# Nanobody design review: a halobacterial peroxiredoxin

The target is a thioredoxin-dependent peroxiredoxin from Halobacteria.

Target sequence: MTLDEGSDAPTVTAPNQDGEAVSLEFDEPTVVYFYPKDDTPGCTIEANQFQREYETYRDAGVDVYGVSRDDVDSHDSFCQQEGLEFDLLADPDAEIADAFDVELRDSGVTTRTTFFLADGEVKAVYESVDPDGHARDILLDALDDGLVSLPE

Starting nanobody, numbered sequentially along the chain: ELQLVESGGGLVQAGGSLTVSCAASGFKLHRRDTGWSRQAPGKERELVAAISVFGTTYYADTVKGRFTISRDNAKNTLYLQMNSLKPEDTAMYYCAAATHPSWKLTLASFDYWGQGTQVTVSG

Predicted complex (target, then binder):
């Protein structure tokens, strides 16, 4: 049972892959995607496809953050290996996952769940995500719903 | 069920213009990469023009500056405006759509095709 559309967005403070604190209130359009674990096949596909769409995300004014229970050092290695330009947030104690009511698998990793946030509010929720095509579909949905626009 | 139906082909004199159309049903064109390929007798199919979901376009060098791809989202229709036509543009023209994202608009990116519409350019 994740947070519903229309809920107030939780605030987030967590270290990124560089060990720098990131504080998010989600006033600006933001995608937060939860994934099970760094360096696994599905999570690599998802991260790479977000990276392939990232220039278009920035053009639409949408920030991207990945969240897993991996630590800062794991995220740093994953970002370097895959060439990621967006931040990964370390959530080893599942505090971010808990704030978003994201379910954990029996192994303790997060399920693949994505939120689109804006104006301090949850605008869209994606559960049981298939990594292939996900990053593009989120942005297309936001454009179709009038939440963001691309420059002409 | 996904369908792509081309129309607007015909006979045209060299130097003339022609617009071919593709009516899509079963999906929204603006949510998929779409394009046009062509195949002349005895030749391999080639990608002529394409447009991504975000509006980025591709044109084959042989048609660049003469052909324009566009879409009308309200009519769910893809267009190819062909100007300054040459006899070597004679081919069957096929509308195309992709089911998966691709980082590059190539012939291999597309997995749905229409039946085609014949364009014949006489000199």

All structures and binding outcomes here are computed predictions, untested by experiment.

## Initial substitutions across the CDR loops

Phe54Ile + His100Thr in the nanobody is predicted to be deleterious relative to the starting design. Phe54 in CDR2 lies against the target's Thr56, Arg136, Leu139, Leu140, Leu143 and Leu150, while His100 in CDR3 hydrogen-bonds to target Asp132. The candidate has no reliable modelled placement, and either substitution could be responsible.

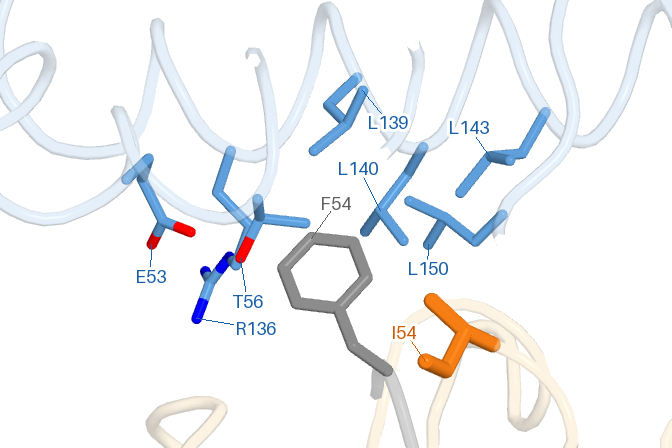
Phe54Ile, with the old side chain in gray, the new one in orange and target residues, including Leu139, Leu140 and Leu143, in blue. In every panel, a dashed line is a polar contact in that particular model; the text follows the consensus of the predictions, so the two can differ.

With Val53Pro + Thr99Ser, predicted affinity increases, and this candidate becomes the best design so far. Pro53 in CDR2 touches target Arg136 and Leu140 just as valine does, and position 99 in CDR3 makes no lasting contact with either side chain. The binder's Phe54 loses its contact with target Leu150. These contacts do not explain the gain, although proline may hold CDR2 in a favorable shape.

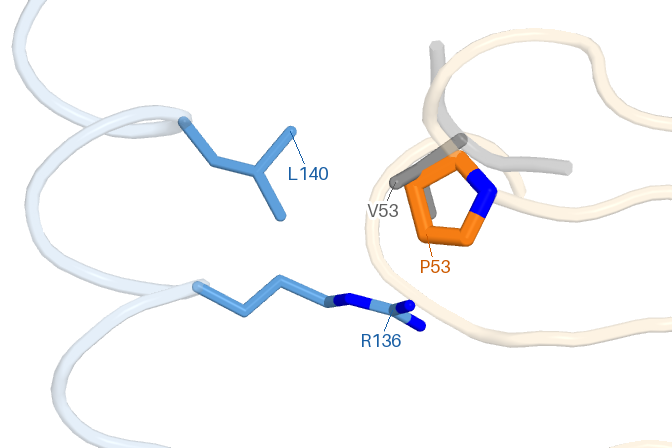
Val53Pro beside target Arg136 and Leu140.

Arg31His sharply decreases predicted affinity. In CDR1, Arg31 forms salt bridges with target Asp137, Asp141 and Asp144 and rests against Leu140. Histidine is shorter and mostly uncharged, so it probably cannot serve this acidic stretch of helix, and the candidate cannot be placed with confidence.

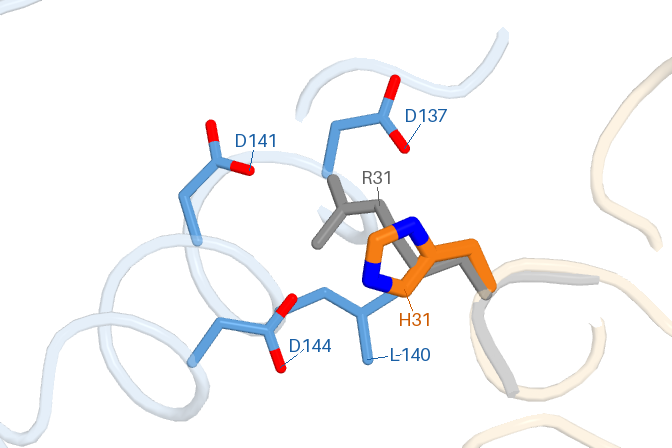
Arg31His, laid onto the earlier design's pose, with target Asp137, Leu140, Asp141 and Asp144.

Pro101Ser is predicted to be deleterious. Pro101 in CDR3 sits against target Gly133 and Arg136, whereas the serine candidate has no dependable binding mode. A small, polar, more flexible residue may give up both the ring's close fit and its restraint on the loop.

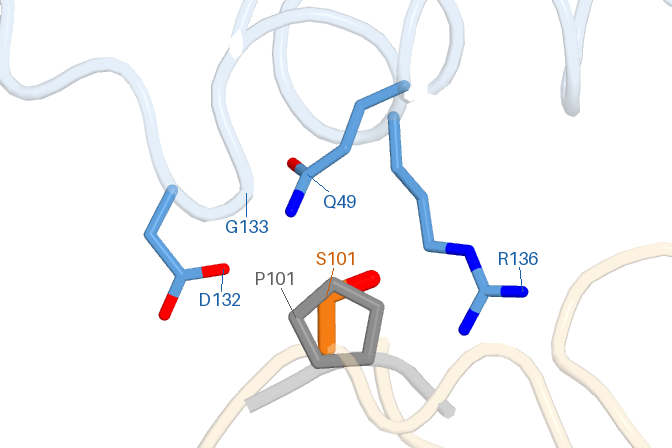
Pro101Ser near target Gln49, Asp132, Gly133 and Arg136.

Phe54Arg brings a large decrease in predicted affinity. The phenyl ring occupies a mostly nonpolar patch formed by target Thr56, Arg136, Leu139, Leu140 and Leu143. With arginine the placement becomes uncertain, plausibly because a positive charge is costly to bury among leucines and beside another arginine.

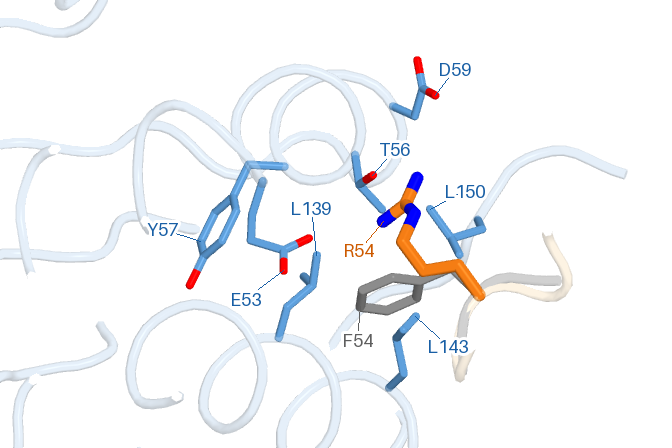
Phe54Arg, laid onto the earlier design's pose, with target residues including Thr56, Leu139 and Leu143.

For Pro101Asn + Lys104Asp, predicted affinity decreases. Asn101 does not keep proline's contacts with target Gly133 and Arg136, and position 104 has no stable partner before or after. Elsewhere in CDR3, Ser102 gains a backbone hydrogen bond to target Arg136, but the hydrogen bonds from His100 to target Asp132 and from Trp103 to target Glu53 disappear. The loop seems to rearrange, though the share of each substitution is unknown.

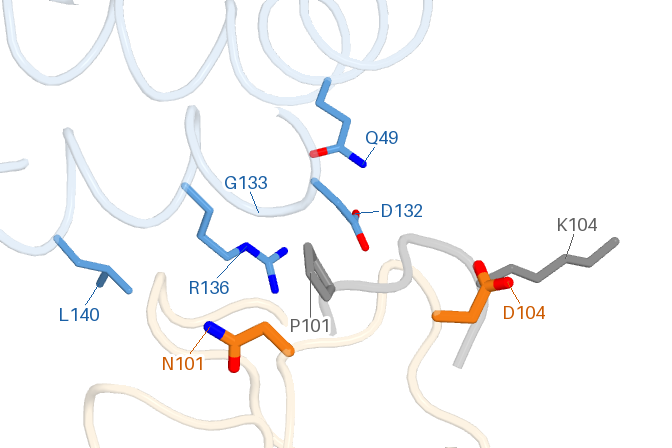
Pro101Asn + Lys104Asp with target residues including Asp132, Gly133 and Arg136.

Arg31His + Trp103Asp is predicted to be strongly deleterious. It removes the arginine that pairs with target Asp137, Asp141 and Asp144, along with the CDR3 ring that covers target Gln49, Arg52 and Glu53 and hydrogen-bonds to that glutamate. No convincing complex emerges. Asp103 might be repelled by Glu53, but Arg31His alone already produces a large loss, so the aspartate's effect is unresolved.

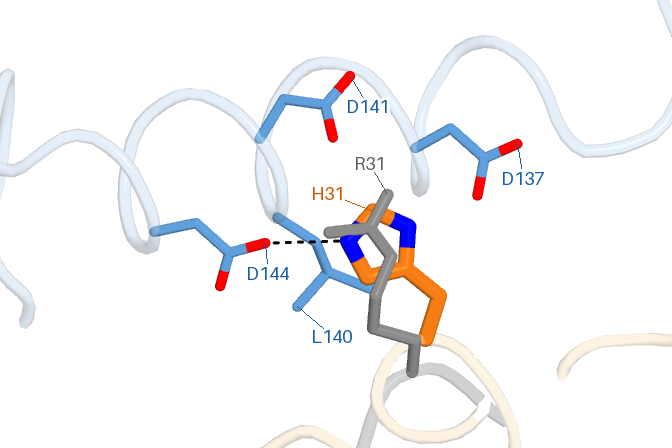
Arg31His facing target Asp137, Leu140, Asp141 and Asp144.

## Side chains facing the target helices

On its own, Phe54Ile decreases predicted affinity. Isoleucine keeps the position hydrophobic, yet the binder no longer settles into a clear orientation. Hydrophobicity alone therefore appears insufficient: a broad, flat ring probably spans the target surface from Thr56 to Leu143 better than a short, branched side chain.

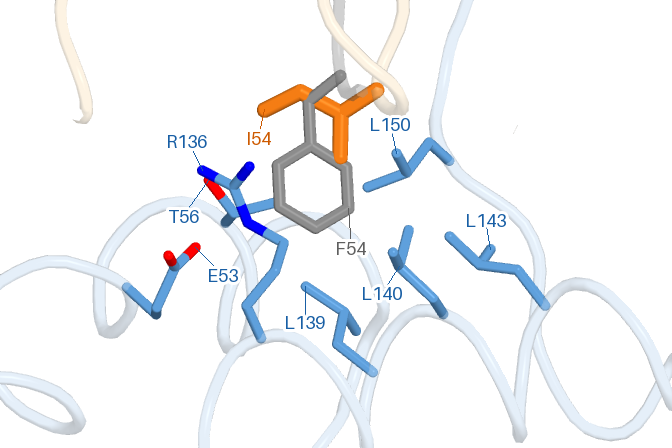
Phe54Ile among target residues including Thr56, Arg136, Leu139, Leu140 and Leu143.

His30Asn is predicted to be deleterious. His30 in CDR1 hydrogen-bonds to target Asp144. Asparagine can also donate a hydrogen bond, but its reach and geometry may suit this site less well. The candidate's placement is too uncertain to confirm that reading.

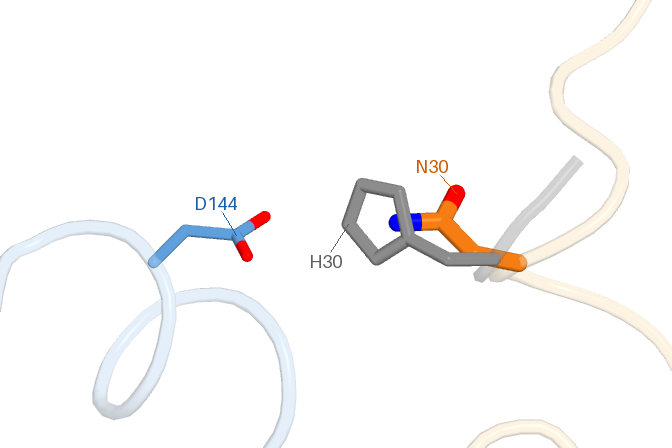
His30Asn next to target Asp144.

Predicted affinity increases with Trp103Tyr, which is carried into the best design so far. Like tryptophan, Tyr103 lies against target Gln49, Arg52 and Glu53 and hydrogen-bonds to Glu53. Since the partners are the same, they do not account for the gain. The smaller ring may fit the helix more comfortably, or its hydroxyl may meet the carboxylate at a better angle.

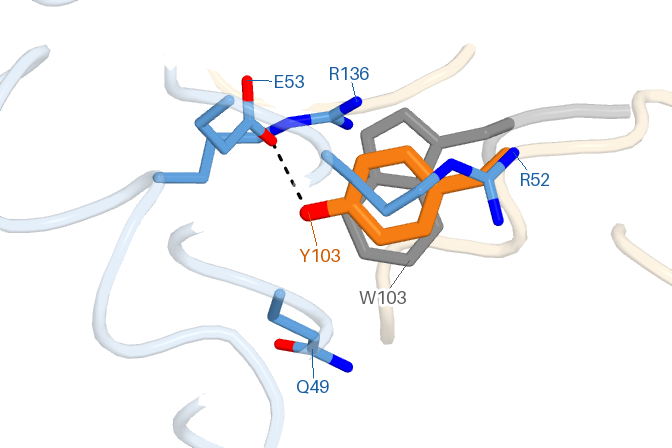
Trp103Tyr with target Gln49, Arg52, Glu53 and Arg136.

Phe54Ile + Tyr103His greatly decreases predicted affinity. The candidate alters both the ring on the target's leucine patch and the ring bonded to target Glu53, and it yields no trustworthy arrangement. Phe54Ile is already unfavorable alone. The shorter histidine may add to the loss by failing to reach Glu53, but it is not tested separately.

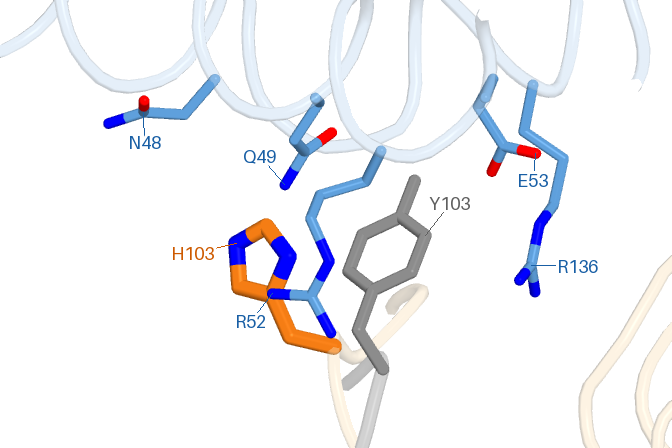
Tyr103His, laid onto the earlier design's pose, with target residues including Gln49, Arg52 and Glu53.

Phe54Tyr + Tyr103Phe is predicted to be strongly deleterious. Both positions stay aromatic, and in effect a hydroxyl simply moves from one to the other, yet the modelled complex becomes unreliable. Tyr54 would bring a polar group to the target's leucines, while the Phe103 side chain cannot hydrogen-bond to target Glu53. Either change, or both, could explain the result.

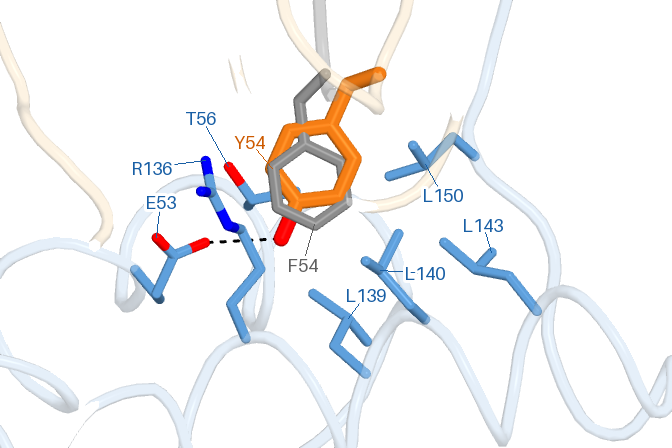
Phe54Tyr near target residues including Thr56, Leu139, Leu140 and Leu143.

## In and around CDR1 and CDR2

Arg32Tyr is predicted to be beneficial and joins the best design so far. Neither side chain at this CDR1 position touches the target consistently, so direct contacts offer no explanation. An indirect effect is possible, since the residue sits between the binder's Arg31 and Asp33, both of which form salt bridges to the target.

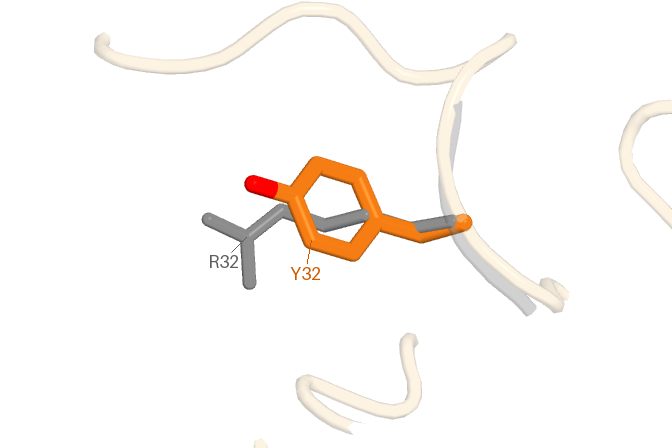
Arg32Tyr, with no target residue close enough to be drawn.

Pro53Val, a return to the starting residue, causes a large decrease in predicted affinity. Both side chains meet target Arg136 and Leu140, so the difference may lie in the backbone, which proline restricts right beside the binder's Phe54. Because Ser99 stays in place, this candidate isolates the value of proline in the current design. Pro53 is retained.

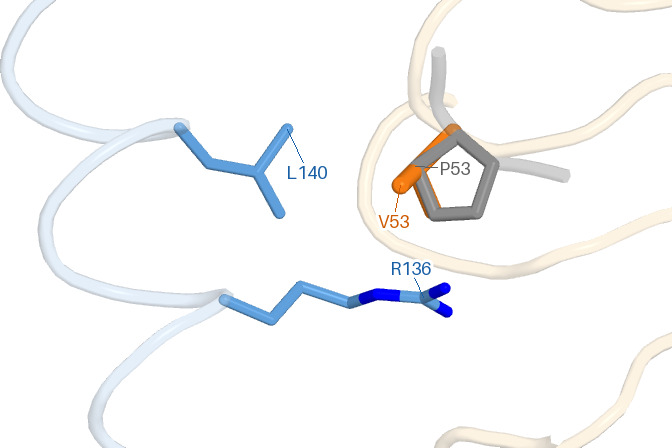
Pro53Val beside target Arg136 and Leu140.

Thr34Met is predicted to be neutral, and the best design so far keeps threonine. Neither residue at this CDR1 position has a persistent target contact, which fits its tolerance of a longer, less polar side chain.

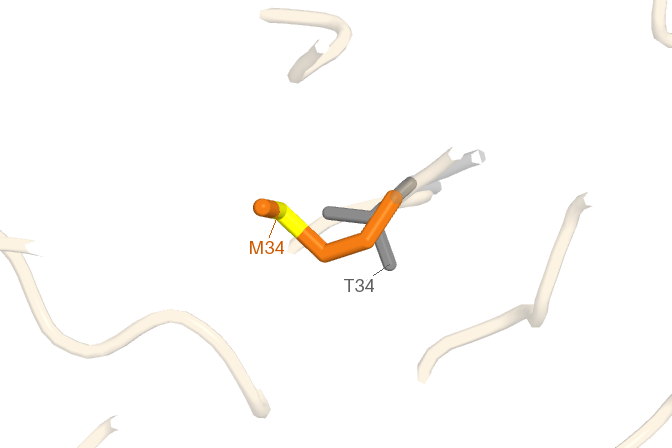
Thr34Met, with no target residue near enough to appear.

## Charged partners from target Asp130 to Arg136

His100Lys increases predicted affinity and is carried forward. His100 touches target Asp132 and hydrogen-bonds to it. Lys100 still lies along Asp132, hydrogen-bonds to its backbone and adds a salt bridge to target Asp130. A longer side chain with a full positive charge probably complements this acidic loop better.

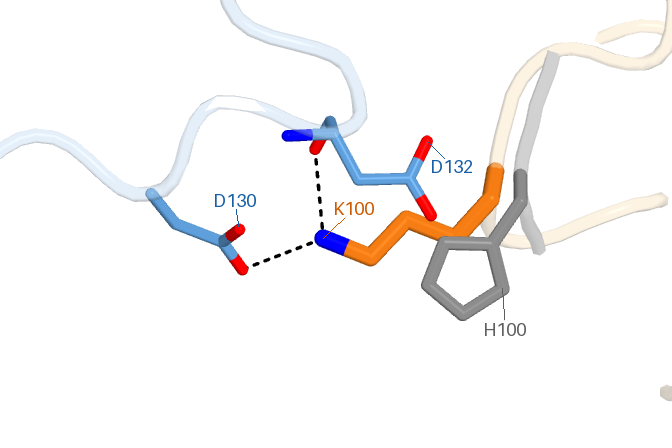
His100Lys with target Asp130 and Asp132.

Asp33Gln is predicted to be strongly deleterious. Asp33 in CDR1 forms a salt bridge with target Arg136, which neutral glutamine cannot reproduce, and the candidate lacks a well-defined binding mode. The charge pair may also position Arg136 for the binder's Pro53, Phe54 and Pro101, all of which lean on it.

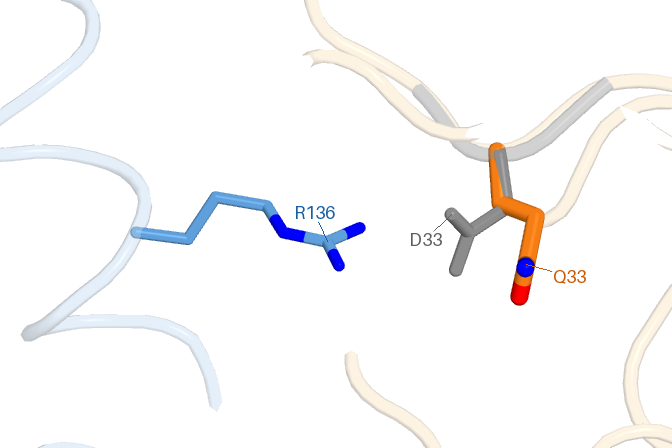
Asp33Gln, laid onto the earlier design's pose, with target Arg136.

## The whole interface

The best design overall carries Arg32Tyr + Val53Pro + Thr99Ser + His100Lys + Trp103Tyr. Its predicted binding is far better than that of the starting design, although confidence in the modelled interface is only moderate.

Final sequence: ELQLVESGGGLVQAGGSLTVSCAASGFKLHRYDTGWSRQAPGKERELVAAISPFGTTYYADTVKGRFTISRDNAKNTLYLQMNSLKPEDTAMYYCAAASKPSYKLTLASFDYWGQGTQVTVSG

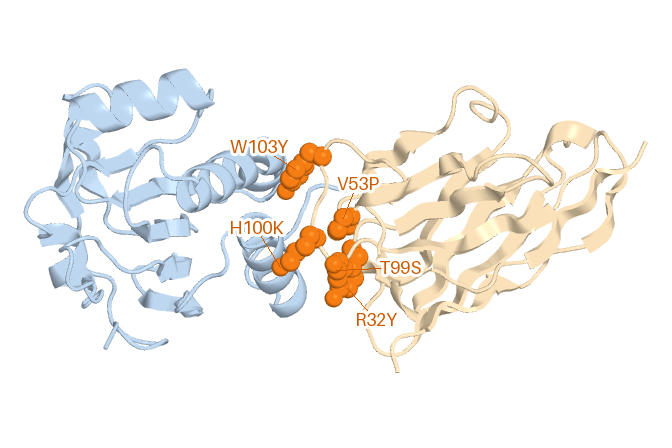
The final complex, with the target in pale blue, the binder in pale orange and side chains that differ from the start as orange spheres.

The predictions favor a binder that matches the target's charges around a hydrophobic patch. That means Arg31 for target Asp137, Asp141 and Asp144, Asp33 for target Arg136, and Lys100 for the loop containing target Asp130 and Asp132. Phenylalanine is preferred at position 54 for the leucine patch, while position 103 does best with an aromatic hydrogen-bond donor for target Glu53, with tyrosine ahead of tryptophan. Prolines at 53 and 101 supply close contact with target Arg136 and probably steady their loops. Tyr32 is favored over arginine and His30 over asparagine, although neither is a steady contact in the final interface.

The predictions argue against removing the charge at binder position 31 or 33, placing a charged or branched aliphatic residue at 54, replacing either proline, or swapping the phenylalanine and tyrosine at 54 and 103.